Student: The target is the acyl-CoA thioester hydrolase YbgC from Oceanospirillales.

Target sequence: MADRVFNWPVRVYYEDTDAGGIVYYVNYLKFMERARTEYLRSLGFDQQALMHDGILFVVRNTAIEYLKPARLDDALDVTVSLSRRGRAGFDMVQSIWRDGEELCKSRVSIACVSANSLKPVGLPVNIRQAMLLSSQDAPSDA

Starting minibinder: MKVEHELNDDGKITVIIFVDGKEYRFELTEEEFQDFQHYLNEALKDWVKGRKFRFKLPFRFLR

The two are predicted to dock like this:
Amino acid sequence: MADRVFNWPVRVYYEDTDAGGIVYYVNYLKFMERARTEYLRSLGFDQQALMHDGILFVVRNTAIEYLKPARLDDALDVTVSLSRRGRAGFDMVQSIWRDGEELCKSRVSIACVSANSLKPVGLPVNIRQAMLLSSQDAPSDA
Amino acid sequence: MKVEHELNDDGKITVIIFVDGKEYRFELTEEEFQDFQHYLNEALKDWVKGRKFRFKLPFRFLR
């Protein structure tokens, strides 16, 4: 079944672009990272609290397809959806849209690691459960 | 244009770029990756302008 898609709005500012008004390559990655962070926050998990609990998420792999450029003053929608839920990580699919036009799309693989040792650890049960619940449409009996 | 990044176990970053039927592969330190992003940005600008892809790298990346 289709996972719920999380959206995060981004406005392109001067600082995001080169002299010609085209978004720097690295800033697409930053926009996507912000959206992932806000996705987790929407589930009740913030990065500082996770680190305090000894948990970090690290990106192991990213695949990005660039279709069309983002430009100064664009209003973008950055999407996040889960594509794989594992015991020690998860995969996400992300896209950046401008007025219904897809500008780029990506897949990212994220590992859950101990903040102390940086070795793989299990994804906490409450996070796994929250991600499962977020993949549903509105609860039918809630 | 497709770009893949993978964090290797040794801390280096593998970058693979697919464009115009060609594959470009690099293994970069973290320091090299920061410099590399500049050159990738310039190539993306050419690609979005409809120009032929030209990945103009300093010789230090051409191993």
């Amino acid at each position: 079944m289709a996972d719920r898609v999380f959206n995060w709005p981004v406005r392109v500012y001067y600082e995001d672009t080169d002299a010609g008004g085209i978004v720097y390559y690295v800033n697409y990655l930053k926009f996507m990272e912000r959206a992932r962070t806000e996705y987790l926050r929407s589930l009740g998990f913030d990065q500082q609290a996770l680190m305090h609990d000894g948990i970090l998420f690290v990106v192991r792999n990213t695949a990005i397809e660039y279709l069309k450029p983002a430009r100064l003053d664009d209003a973008l929608d950055v999407t996040v959806s889960l594509s794989r839920r594992g015991r020690a990580g998860f995969d996400m699919v992300q896209s950046i849209w401008r007025d219904g036009e897809e500008l780029c799309k990506s897949r990212v693989s994220i590992a859950c690691v101990s903040a102390n040792s940086l070795k793989p650890v299990g994804l906490p049960v409450n996070i796994r459960q929250a991600m499962l619940l977020s993949s549903q449409d509105a609860p039918s009996d809630a | 244009m497709k770009v893949e990044h993978e964090l290797n176990d040794d801390g280096k970053i593998t970058v693979i770029i697919f464009v115009d039927g060609k594959e470009y592969r690099f293994e970069l330190t973290e320091e090299e990756f920061q410099d590399f992003q500049h050159y990738l940005n310039e190539a993306l600008k050419d690609w979005v302008k409809g120009r032929k892809f030209r990945f103009k790298l300093p010789f230090r990346f051409l191993r």

Tutor: All the structures and binding effects we discuss are inferred by computation, and none is measured.

Student: What happens in the first trial, with the binder mutations Lys2Asn and Gln37His?

Tutor: Predicted affinity falls sharply. In the starting design, our baseline, Lys2 on the first strand rests against target Glu65, and Gln37 on the helix against target Val26. The variant cannot be placed reliably on the target, so its contacts are unknown, and neither mutation can be blamed alone.

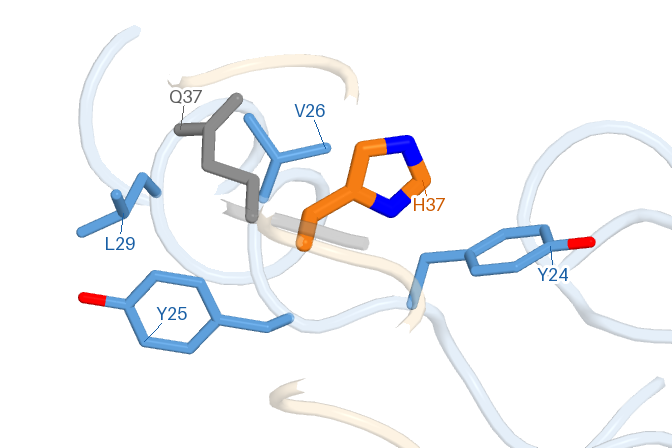
Gln37His near target Tyr24, Tyr25, Val26 and Leu29, with the old side chain gray, the new one orange and target residues blue. Throughout, dashed lines are the polar contacts of just the one model drawn; the discussion ignores those that don't recur across predictions.

Student: How does Asn41Arg fare?

Tutor: It scores below the baseline. From the helix, Asn41 touches target Tyr24 and Tyr25 and hydrogen-bonds to the Tyr25 backbone. The much longer arginine may be unable to reproduce that bond, though there is no dependable bound model to check.

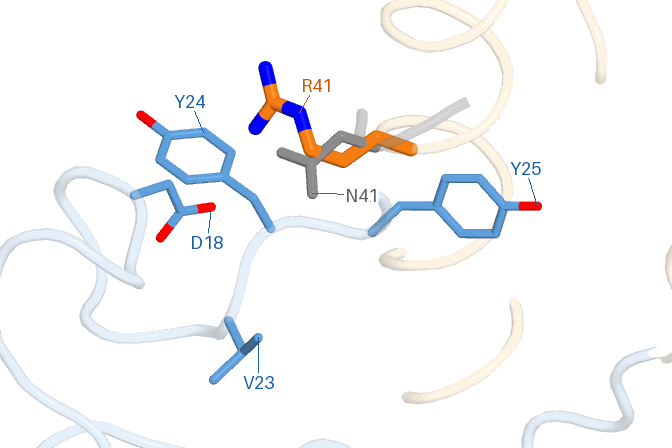
Asn41Arg with target Asp18, Val23, Tyr24 and Tyr25.

Student: And Lys2Arg?

Tutor: Predicted affinity is essentially unchanged, so Lys2 stays. Arginine gives up the contact with target Glu65 and sits near target Arg107, another positive charge. That particular lysine contact therefore seems dispensable.

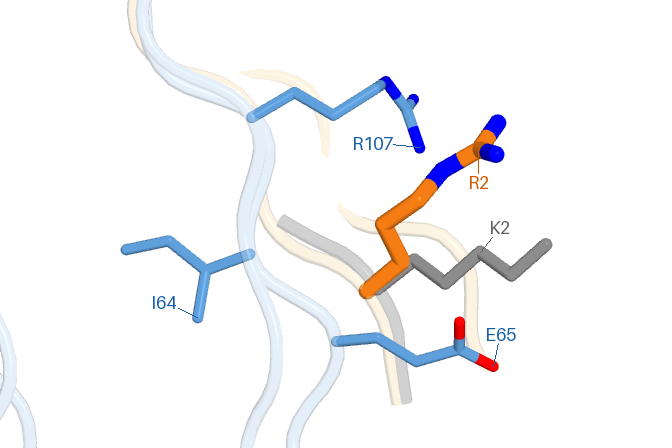
Lys2Arg with target Ile64, Glu65 and Arg107.

Student: What about His5Leu with Leu7Met?

Tutor: The pair scores level with the baseline and is not kept. Leu5 trades histidine's hydrogen bond and packing with target Tyr25 for contact with target Thr62, and binder Asn41 stops packing against Tyr25. Both strand positions keep their backbone bonds, to target Thr62 and Arg60 respectively, which may explain the tolerance.

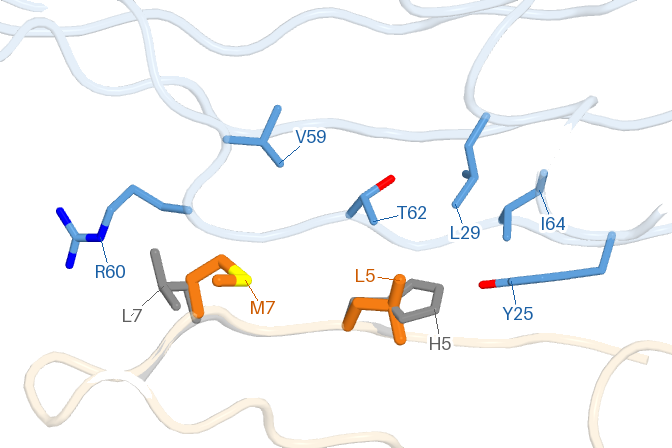
His5Leu and Leu7Met with target Tyr25, Leu29, Val59, Arg60, Thr62 and Ile64.

Student: What comes of His5Ile with Leu44Phe?

Tutor: The modelled interface improves greatly, and both mutations enter the baseline. Ile5 loses histidine's contacts with target Tyr25 and Asn61, but keeps its backbone bond to target Thr62 and now packs there too. On the helix, Phe44 retains leucine's contacts with target Tyr25 and Tyr66 and also reaches Tyr28. An aromatic ring plausibly fills this tyrosine cluster more fully, although the trial does not separate the two mutations.

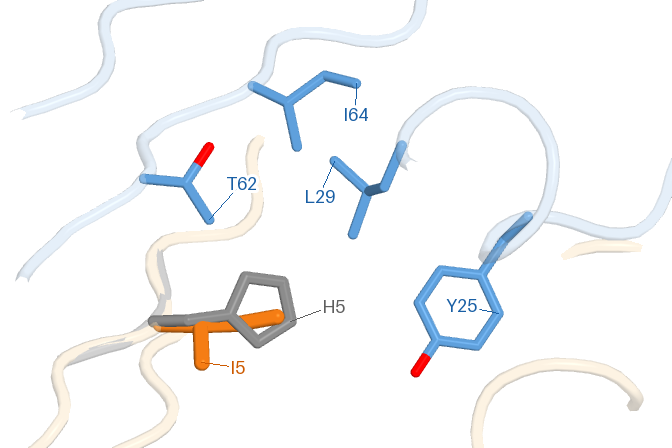
His5Ile with target Tyr25, Leu29, Thr62 and Ile64.

Student: How do Asp9Ser and Val48Pro do together?

Tutor: They score far below the baseline, with no trustworthy bound arrangement. Serine removes the loop charge that pairs with target Arg60. Proline replaces a valine lying against target Ile22 and Pro69, and it tends to disrupt helices. Either could be responsible.

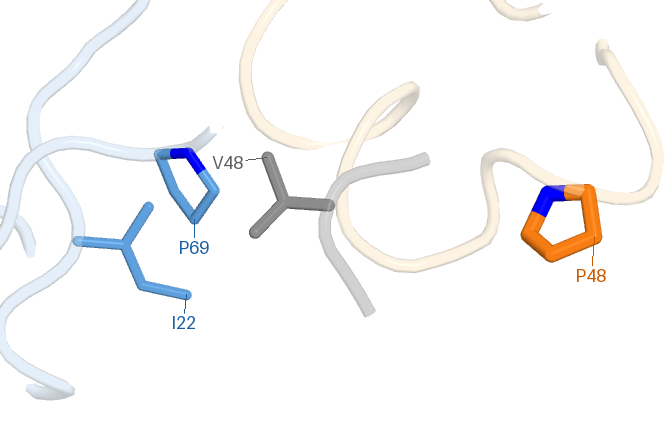
Val48Pro, laid onto the earlier design's pose, with target Ile22 and Pro69.

Student: And Glu6Lys with Leu40Gln?

Tutor: Predicted affinity falls. Strand position 6 only grazes target Arg60 and Asn61 with either residue. Gln40 keeps the helix's contact with target Tyr25 and adds a hydrogen bond, while binder Ile5 loses its packing against target Thr62. Perhaps the new bond does not repay the cost of taking a polar group out of water, but the mutations are not isolated.

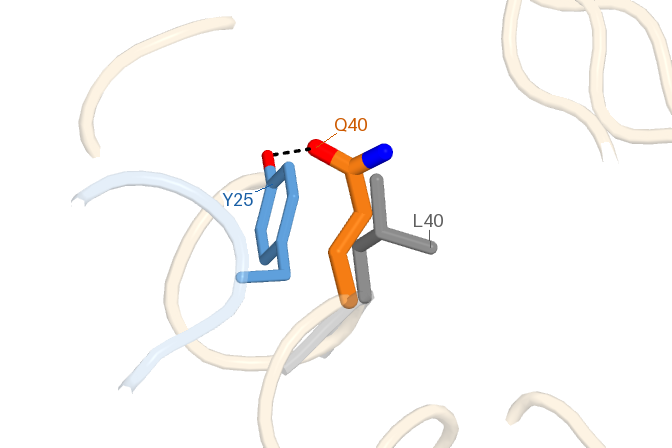
Leu40Gln with target Tyr25.

Student: What do Glu4Thr and Phe44Trp do?

Tutor: The modelled interface deteriorates. Glu4 hydrogen-bonds to target Asn61 and lies against it and Ala63, whereas the shorter threonine hardly reaches them. Trp44 keeps the tyrosine contacts and bonds to the backbone of target Val23, but binder Trp47 loses contact with target Tyr66. The cost could come from the strand, the bulkier ring or both.

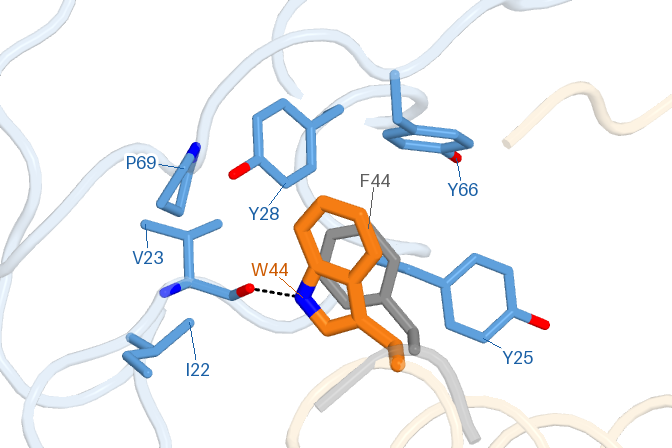
Phe44Trp with target Ile22, Val23, Tyr25, Tyr28, Tyr66 and Pro69.

Student: What does Asn41Arg do on the current baseline?

Tutor: Predicted affinity falls here too. Arginine still touches target Tyr24 and Tyr25, but hydrogen-bonds to Tyr24 in place of the Tyr25 backbone. Elsewhere, binder Lys45 loses its salt bridge with target Asp18, and binder Val3 leaves target Tyr66. New contacts from binder Glu6 to target Asn61 and binder Trp47 to target Lys68 apparently do not compensate.

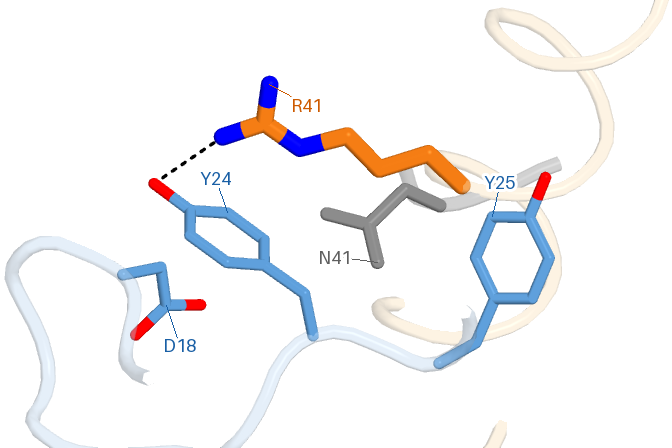
Asn41Arg with target Asp18, Tyr24 and Tyr25.

Student: What about Met1Lys?

Tutor: It scores far below the baseline. Met1 begins the strand with a backbone bond to target Tyr66, and the variant has no reliable placement. Lysine could form the same bond, so that contact does not explain the drop.

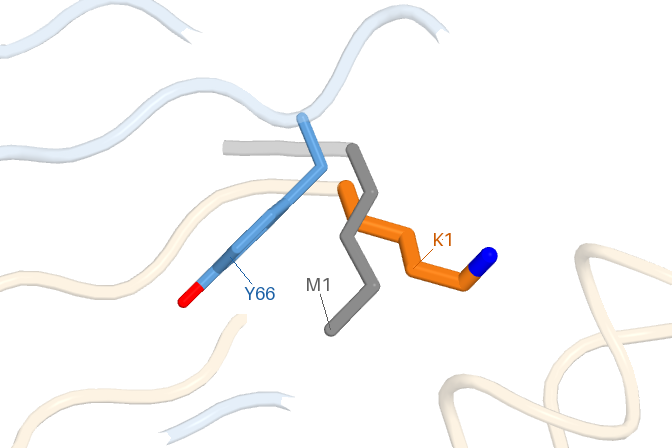
Met1Lys with target Tyr66.

Student: How does Asn41Leu compare with the baseline?

Tutor: The modelled interface deteriorates. Leucine packs against target Tyr24 and Tyr25, but its side chain cannot hydrogen-bond to the Tyr25 backbone. The gains and losses elsewhere match those with arginine. Such different residues sharing a result suggests that the missing bond matters.

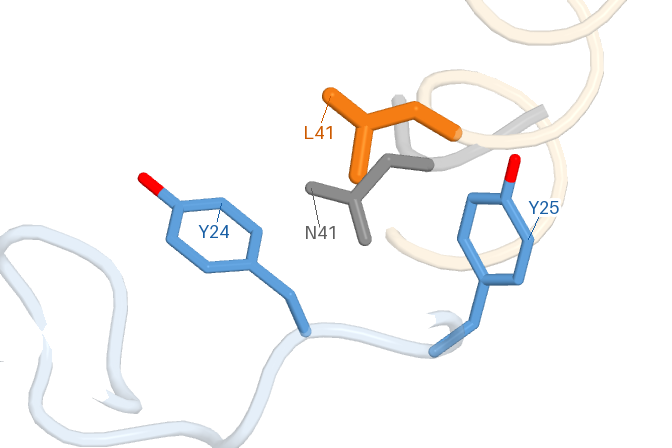
Asn41Leu with target Tyr24 and Tyr25.

Student: And Lys49Ile?

Tutor: Predicted affinity holds steady, and Lys49 stays. Either side chain merely brushes target Ile22, so this helix position seems too peripheral for a hydrophobic residue to add anything.

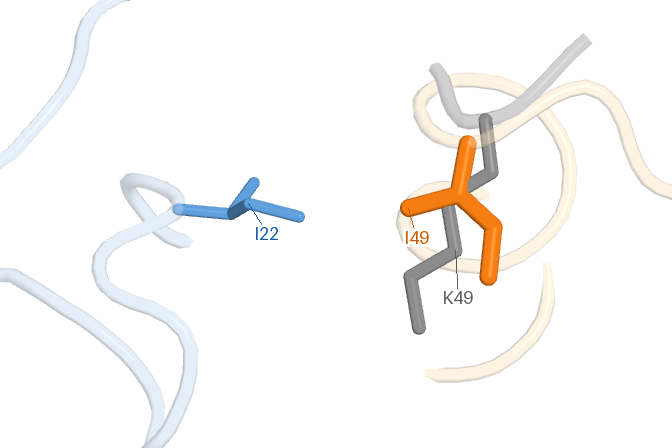
Lys49Ile with target Ile22.

Student: What happens with Asn41Glu?

Tutor: Predicted affinity rises, and Glu41 joins the baseline. Like asparagine, it touches target Tyr24 and Tyr25 and makes the bond to the Tyr25 backbone that arginine and leucine lack. A carboxylate is a strong acceptor for a backbone NH, which may outweigh its closeness to the negatively charged target Asp18.

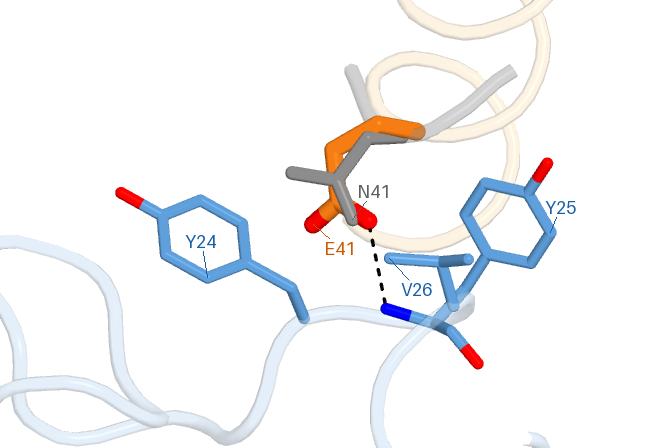
Asn41Glu with target Tyr24, Tyr25 and Val26.

Student: What does Lys45Arg do?

Tutor: It scores about the same as the baseline and is not adopted. Lys45, on the helix, now has only marginal contact with target Asp18, while arginine forms a salt bridge with it. Competition from water may leave that ion pair with little net benefit.

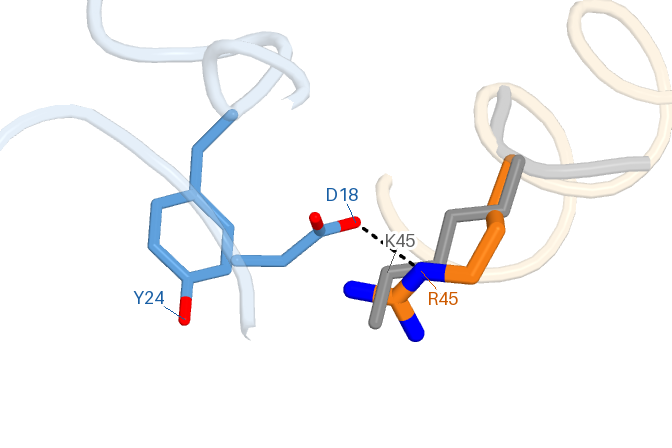
Lys45Arg with target Asp18 and Tyr24.

Student: How about Phe44Tyr?

Tutor: Predicted affinity hardly moves, so Phe44 remains. Tyrosine keeps the packing with target Tyr25, Tyr28 and Tyr66 and adds a hydrogen bond to Tyr28. The ring the two residues share appears to do the work.

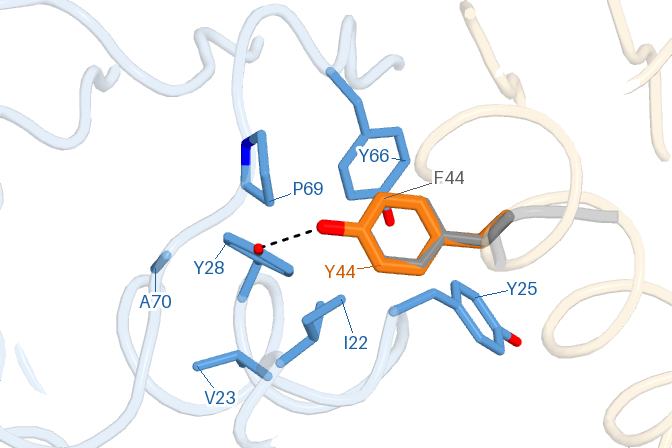
Phe44Tyr with target residues including Tyr25, Tyr28 and Tyr66.

Student: And Leu40Ile?

Tutor: The modelled interface improves, and Ile40 is carried forward. Both residues lie against target Tyr25, so the contacts alone do not show why. Isoleucine stays hydrophobic, unlike the earlier glutamine, and its branching nearer the backbone may fit the ring better.

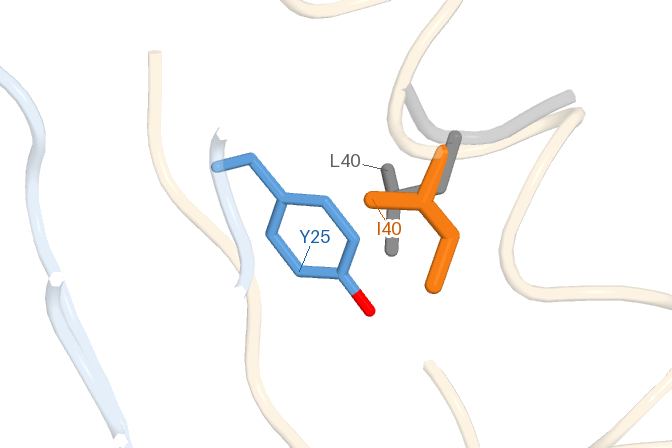
Leu40Ile with target Tyr25.

Student: What comes of Glu6Arg with Lys52Tyr?

Tutor: The pair scores on a par with the baseline, and neither is kept. Arg6 settles against target Asn61, which glutamate only skims, with no evident benefit. Loop position 52 makes no lasting contact with the target as either residue.

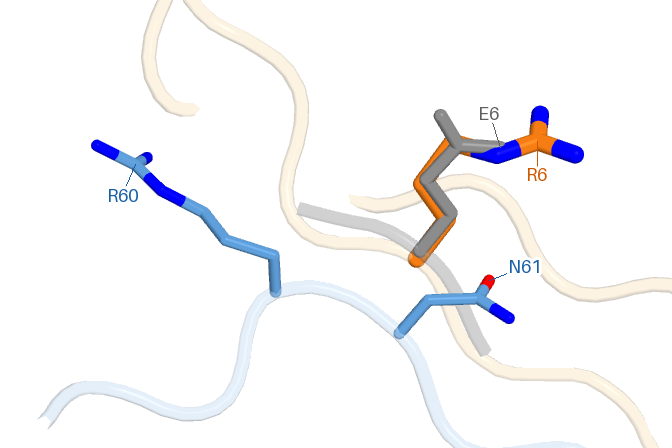
Glu6Arg with target Arg60 and Asn61.

Student: What does Met1Lys do on the current baseline?

Tutor: Predicted affinity again falls steeply, although the backbone bond to target Tyr66 persists. Binder Gln37 loses a hydrogen bond to target Tyr25, and binder Glu41 is no longer near target Asp18. This hints at a shifted helix, but does not explain so large a loss.

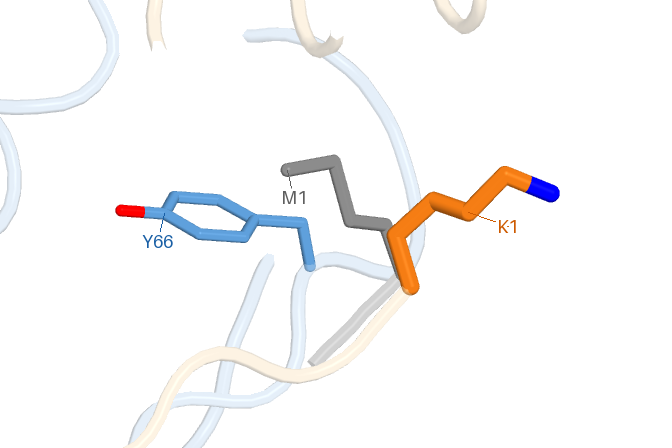
Met1Lys with target Tyr66.

Student: Which design is best overall?

Tutor: The one carrying His5Ile, Leu40Ile, Asn41Glu and Leu44Phe. It scores far above the starting design, and its interface is predicted with confidence.

Final sequence: MKVEIELNDDGKITVIIFVDGKEYRFELTEEEFQDFQHYIEEAFKDWVKGRKFRFKLPFRFLR

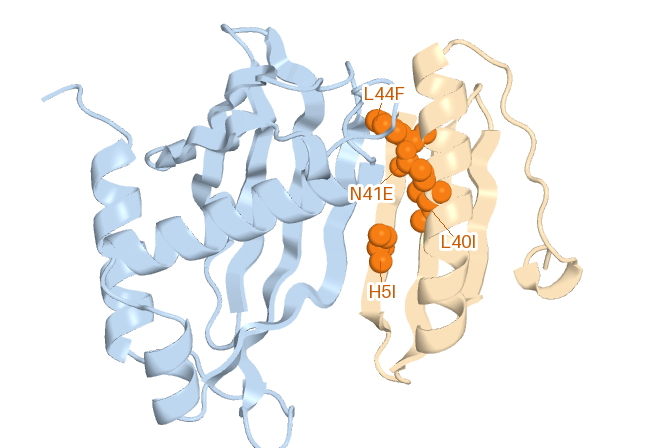
The whole final complex, with the target pale blue, the binder pale orange and the side chains that differ from the start as orange spheres.

Student: So what does this target want from a binder?

Tutor: The predictions favor a strand and a helix working together. Binder positions 1, 3, 5 and 7 pair backbone to backbone with target Tyr66, Ile64, Thr62 and Arg60. Methionine is strongly preferred over lysine at position 1, and the best design has Glu4 reaching target Asn61 and Ile5 lying against target Thr62.

On the helix, they favor hydrophobic isoleucine at position 40 against target Tyr25, and a hydrogen-bond acceptor at 41 for that residue's backbone, with glutamate ahead of asparagine. Phenylalanine or tyrosine suits position 44, among target Tyr25, Tyr28 and Tyr66, though the gain with Phe44 is only seen alongside Ile5. Binder Trp47 extends the packing over target Tyr66 to Lys68, and binder Val48 covers target Ile22 and Pro69.

The predictions argue against lysine at 1 and arginine or leucine at 41. Asn2 with His37, Ser9 with Pro48, Lys6 with Gln40, and Thr4 with Trp44 are disfavored as pairs in the binder. An extra hydrogen bond at 44 or salt bridge at 45 brings no clear predicted gain, so a new polar contact is not enough reason to keep a mutation.